# Tuning an antibody against ribosomal protein bS6

The starting design is an antibody Fv modelled against a mostly helical face of bS6, a small ribosomal subunit protein from Thermotogota. All structures and binding effects described here are computed, and none is measured in a laboratory.

Target sequence: MAYVKERIYESMFIIAPNVPEEEREKLVERVKGIIEERVKGKIDKVERMGMRKFAYEIKKFSEGDYTVIYFRCDGQHLQELENFYRITPEIIRWQTFRRFDLEKKERKAQSEKKEAEVSEGEGGTEA

Starting design: VH: QVQLVQSGAEVKKPGSSVKVSCKASGYTFTDSLIHWVRQAPGQGLEWMGIINPNNGDTYYNQRFKGRVTITADESTSTAYMELSSLRSEDTAVYYCARSYSVLFPIDYWGQGTLVTVSS VL: DIVMTQTPLSLSVTPGQPASISCRSSQSSSSQSLSSFLHWYLQKPGQSPQLLIYKLSNRASGVPDRFSGSGSGTDFTLKISRVEAEDVGVYYCMQGWLPPFTFGQGTKLEIK

HC and LC mark the antibody's heavy and light chains, each numbered sequentially rather than by an antibody scheme.

The light chain's third binding loop, CDR-L3, lies along the target helix running through R30, I34 and R38. Target R30 hydrogen-bonds to the backbones of LC G96, LC W97 and HC V102. Nearby, HC Y59 rests against target N83, F84 and I87, while HC S101 hydrogen-bonds to target E90. Each mutant is built from and compared with the best design so far, called the template.

## 1. What does HC L33F/LC P99E do?

Prediction: The pair scores far below the template.

In the template, HC L33 grazes target I87 and P89, while LC P99 sits against target I34 and makes a backbone hydrogen bond to target R38. The mutant cannot be placed reliably. Extra bulk or a charge beside hydrophobic residues could be responsible, but the two effects cannot be separated.

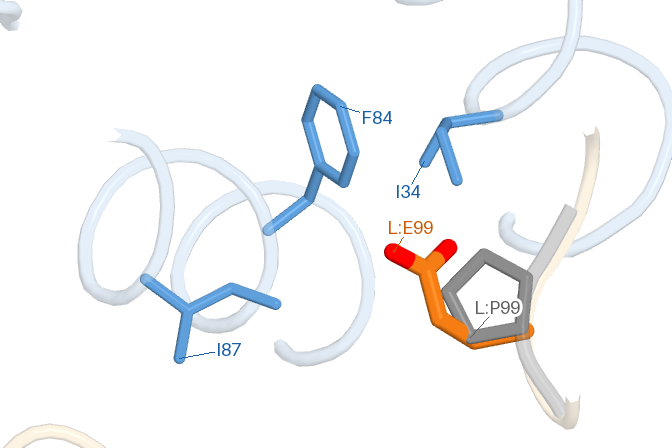
LC P99E overlaid on the template's pose near target I34, F84 and I87, with the old side chain gray, the new one orange and target residues blue. These views use one predicted model apiece and draw its polar contacts as dashes; a bond that most other predictions lack is treated as absent in the text.

## 2. How does HC L33I fare?

Prediction: This mutation is disfavored by the calculation.

Isoleucine keeps leucine's size and hydrophobicity but branches closer to the backbone. The light CDR-H1 contact with target I87 and P89 gives way to an uncertain pose, suggesting that shape matters here.

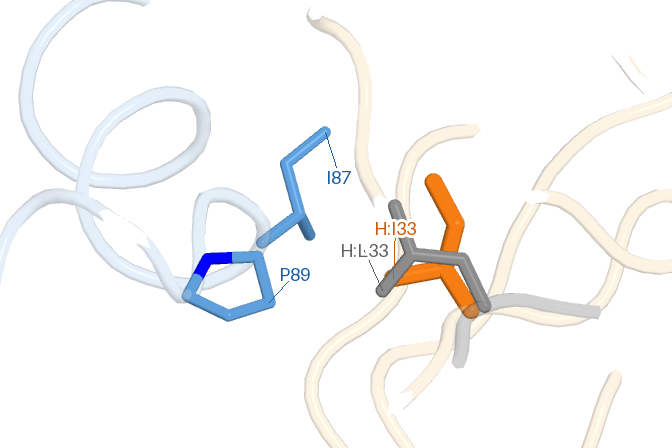
HC L33I beside target I87 and P89.

## 3. What comes of LC F37Y?

Prediction: Predicted affinity increases, and this mutant becomes the template.

Either ring in this CDR-L1 position lies against target R30. The new contacts appear in CDR-H3, where HC S101 meets target P89 and HC V102 meets target I87. Tyrosine's hydroxyl may suit these polar surroundings and subtly adjust how the antibody sits.

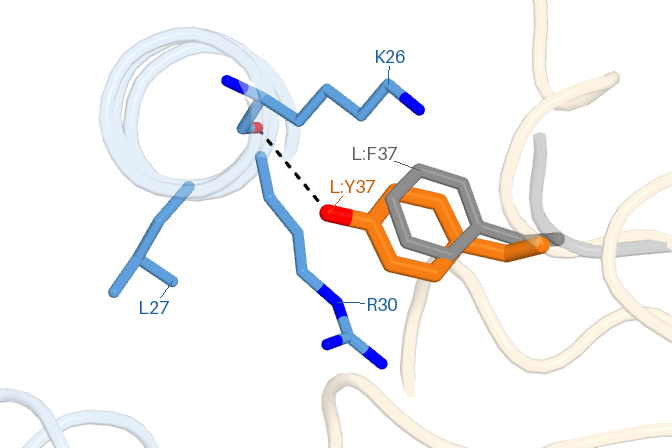
LC F37Y with target K26, L27 and R30.

## 4. What about LC S36Y?

Prediction: The mutation is predicted to be tolerated, scoring about level with the template, which is retained.

Serine touches target K26. Tyrosine keeps that contact and adds packing and a hydrogen bond with target E23. These bring no evident benefit, perhaps because water already satisfies the glutamate.

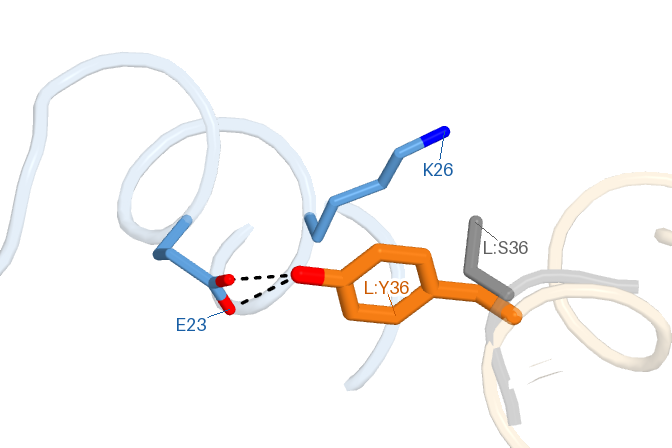
LC S36Y near target E23 and K26.

## 5. How does LC L98V/P99W compare?

Prediction: This is a much poorer predicted binder.

LC L98 normally covers target G33, I34 and E37, and LC P99 now nestles against target I34 and F84. No dependable pose emerges for the mutant. Valine may fall short of the helix, tryptophan may crowd it, or both.

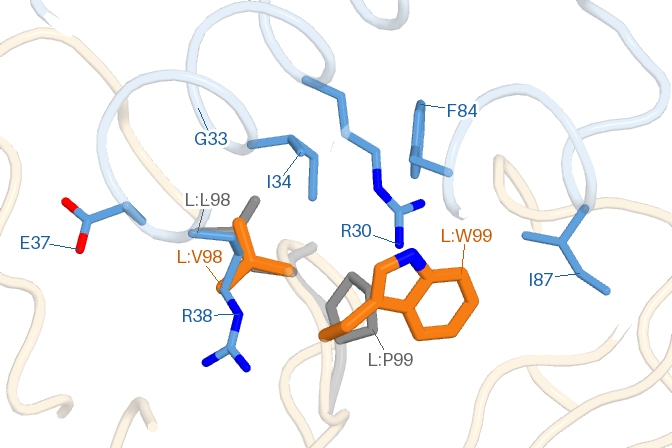
LC L98V/P99W among target residues including G33, I34, E37 and F84.

## 6. What happens with HC S101A?

Prediction: Predicted affinity decreases sharply.

Serine contacts target P89 and hydrogen-bonds to target E90. Alanine lacks only the hydroxyl, yet the antibody's placement becomes uncertain. The likely reading is that this hydrogen bond helps anchor CDR-H3 to the target loop.

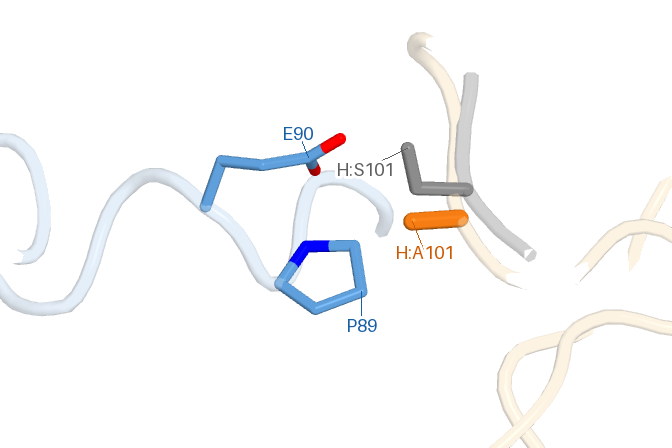
HC S101A next to target P89 and E90.

## 7. Where does HC D57W land?

Prediction: It scores below the template.

Both side chains lean on target R86 from CDR-H2. Elsewhere, HC Y59 loses its contact with target F84, while LC L98 gains one with target R38. The bulky indole may nudge the loop away from a better fit.

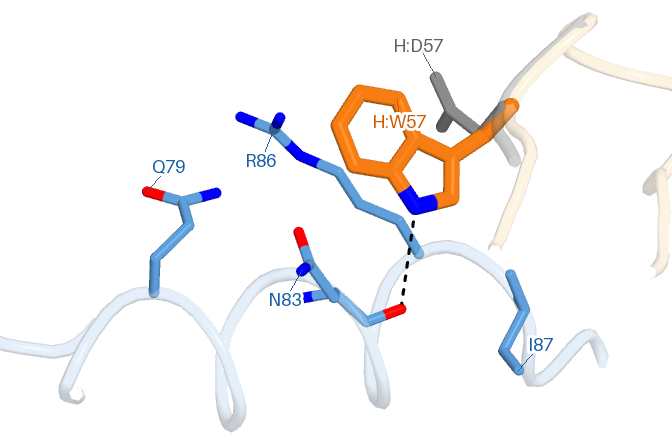
HC D57W with target Q79, N83, R86 and I87.

## 8. What is the effect of HC Y100K?

Prediction: The mutation is predicted to be advantageous and joins LC F37Y in the template.

Neither tyrosine nor lysine at this CDR-H3 position touches the target consistently, and LC S36 loosens its contact with target K26. The contacts do not explain the gain, though an indirect effect on loop shape or charge is possible.

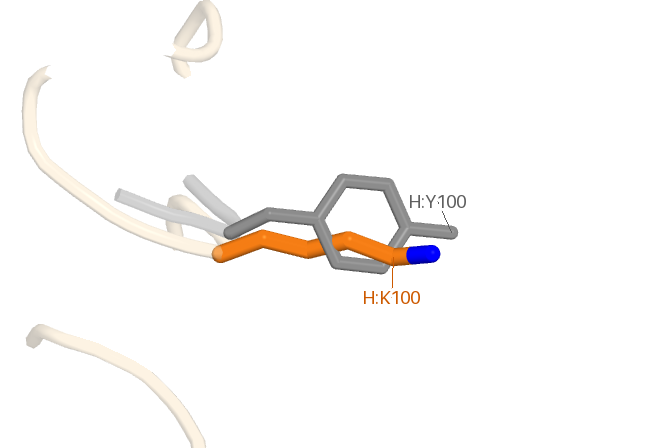
HC Y100K, with no target residue close enough to draw.

## 9. How does HC L33D perform?

Prediction: The calculation strongly disfavors it.

Leucine's glancing contact with target I87 and P89 is nonpolar, and with aspartate the complex has no reliable arrangement. Those target side chains offer a carboxylate no partner. Since isoleucine also scores lower, both shape and hydrophobicity probably count.

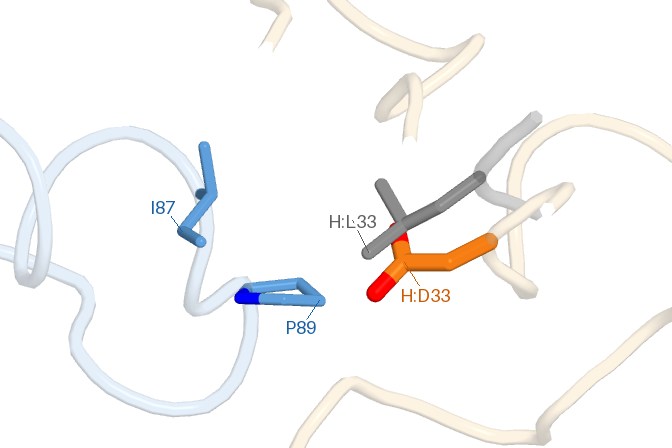
HC L33D beside target I87 and P89.

## 10. What follows from HC S101R/F104R?

Prediction: The pair is predicted to be severely damaging.

HC F104 only brushes target E90, whereas HC R104 forms a salt bridge with target E23. HC R101 touches target E90 but loses serine's hydrogen bond and its contact with target P89, and HC V102 slips off target I87. Losing serine plausibly outweighs the new bridge, consistent with HC S101A, although neither arginine is tested alone.

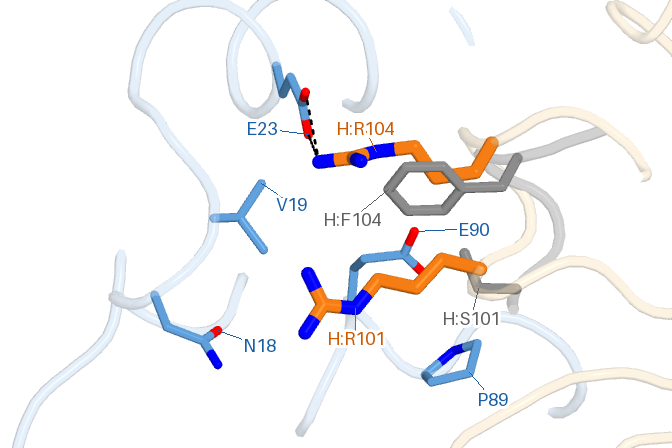
HC S101R/F104R with target N18, V19, E23, P89 and E90.

## 11. How is LC S36K received?

Prediction: Predicted affinity decreases.

Serine now only skims target K26, and lysine presses against it. HC N55 also regains a hydrogen bond to the backbone of target R86. Because the larger tyrosine is tolerated here, repulsion between the lysines seems a likelier cause than bulk.

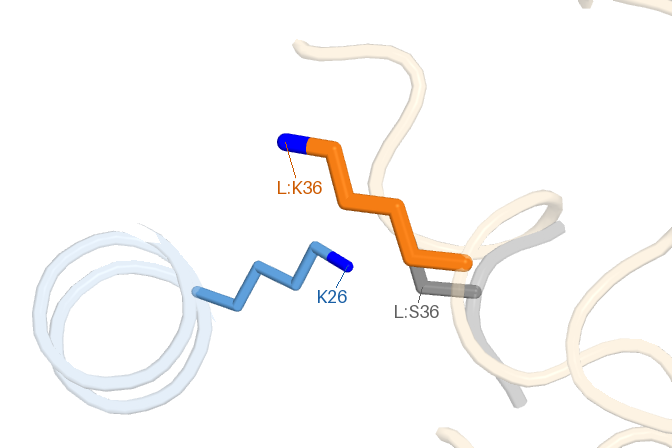
LC S36K alongside target K26.

## 12. What does HC D57Q/LC W97D change?

Prediction: The mutant is a poorer predicted binder.

HC Q57 still contacts target R86. LC D97 keeps the backbone hydrogen bond to target R30 but trades tryptophan's packing for a salt bridge. LC S30 and S31 also gain contacts with target E36 and E29, respectively. An aromatic face may suit target R30 better than a countercharge, though the glutamine could also be responsible.

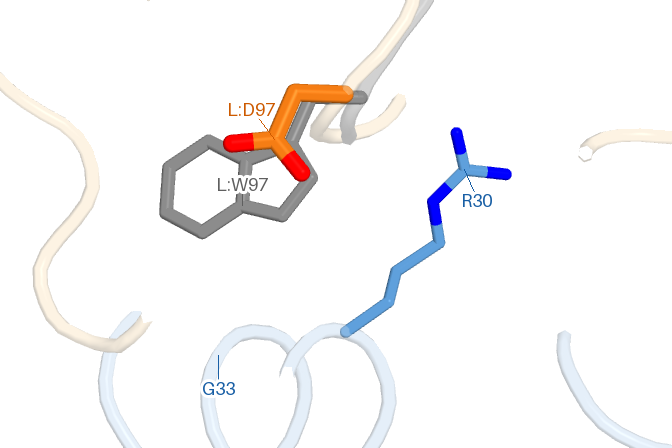
LC W97D near target R30 and G33.

## 13. How does HC Y59R/LC Q27K turn out?

Prediction: It scores far below the template.

Both positions exchange hydrogen bonds for salt bridges, HC R59 with target E80 and LC K27 with target E37. However, HC R59 gives up tyrosine's packing against target F84 and puts positive charge near target R38. Those costs may dominate, but the lysine's share is unknown.

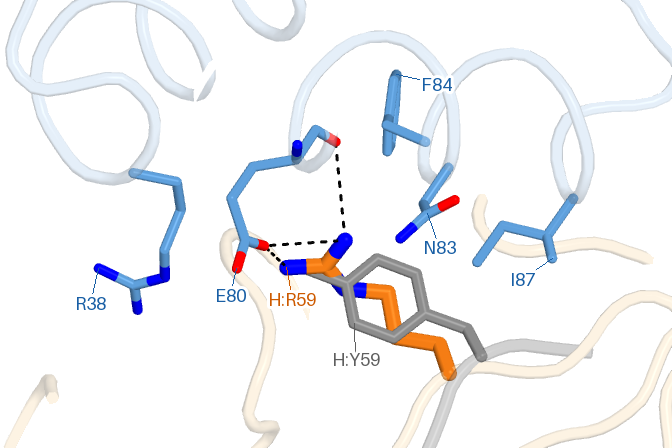
HC Y59R among target R38, E80, N83, F84 and I87.

## 14. What about HC D57G/LC G96A?

Prediction: The pair is strongly favored by the calculation, and both mutations enter the template.

Where aspartate rests on target R86, HC G57 only grazes it and target I87. Neighboring HC N55 gains backbone-mediated hydrogen bonding with target R86. LC A96 preserves the backbone bond to target R30, and LC S36 settles back against target K26. Glycine may let CDR-H2 fit more closely, while alanine may steady CDR-L3, but neither can be credited alone.

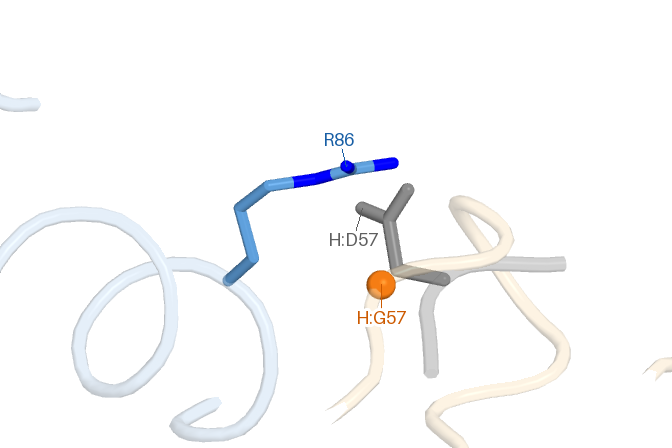
HC D57G beside target R86.

## 15. What does LC P99V do?

Prediction: Predicted affinity is essentially unchanged, and the template keeps proline.

Valine retains the backbone hydrogen bond to target R38 but loses the packing against target I34 and F84. LC L98 picks up target R38, while HC Y59 and V102 lose target F84 and I87, respectively. The proline ring appears dispensable, and the backbone bond may matter more.

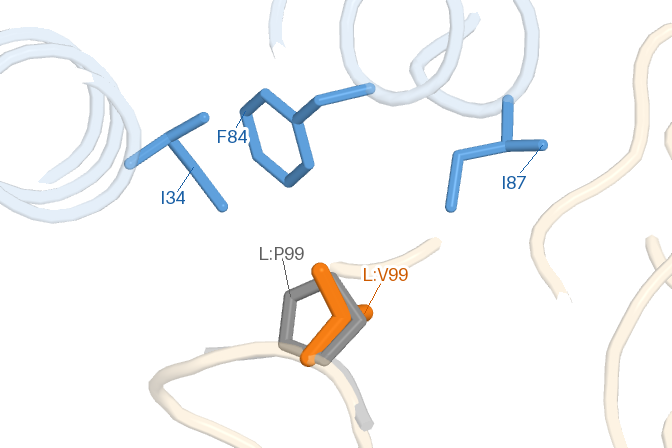
LC P99V with target I34, F84 and I87.

## The resulting design and what bS6 wants

The best design overall carries HC D57G/Y100K and LC F37Y/G96A. It is a far better predicted binder than the start, with a confidently modelled interface.

Final design: VH: QVQLVQSGAEVKKPGSSVKVSCKASGYTFTDSLIHWVRQAPGQGLEWMGIINPNNGGTYYNQRFKGRVTITADESTSTAYMELSSLRSEDTAVYYCARSKSVLFPIDYWGQGTLVTVSS VL: DIVMTQTPLSLSVTPGQPASISCRSSQSSSSQSLSSYLHWYLQKPGQSPQLLIYKLSNRASGVPDRFSGSGSGTDFTLKISRVEAEDVGVYYCMQAWLPPFTFGQGTKLEIK

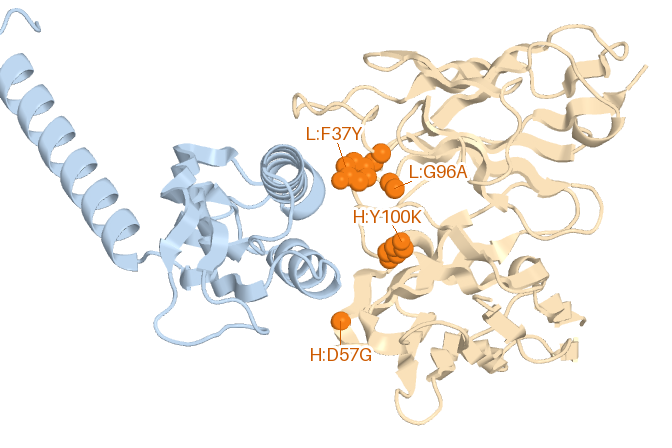
The final complex, with the target pale blue, the antibody pale orange and side chains that differ from the start as orange spheres.

The predictions favor surrounding target R30 with backbone hydrogen bonds from HC V102, LC A96 and LC W97, plus aromatic packing from LC W97 and Y37. In the final model, that tyrosine also hydrogen-bonds to target E23. LC L98 and a compact nonpolar residue at LC 99 follow the helix toward target R38.

Across target E80 to E90, they favor tyrosine at HC 59, leucine at HC 33 and serine's small hydroxyl at HC 101. Glycine at HC 57 is favored together with alanine at LC 96, and lysine at HC 100 helps without a steady contact.

They disfavor isoleucine or aspartate at HC 33, tryptophan at HC 57, lysine at LC 36 and loss of the HC 101 hydroxyl. Every mutant that gains a salt bridge also sacrifices an existing contact and scores lower, so the predictions favor preserving packing and hydrogen bonds over adding charge pairs.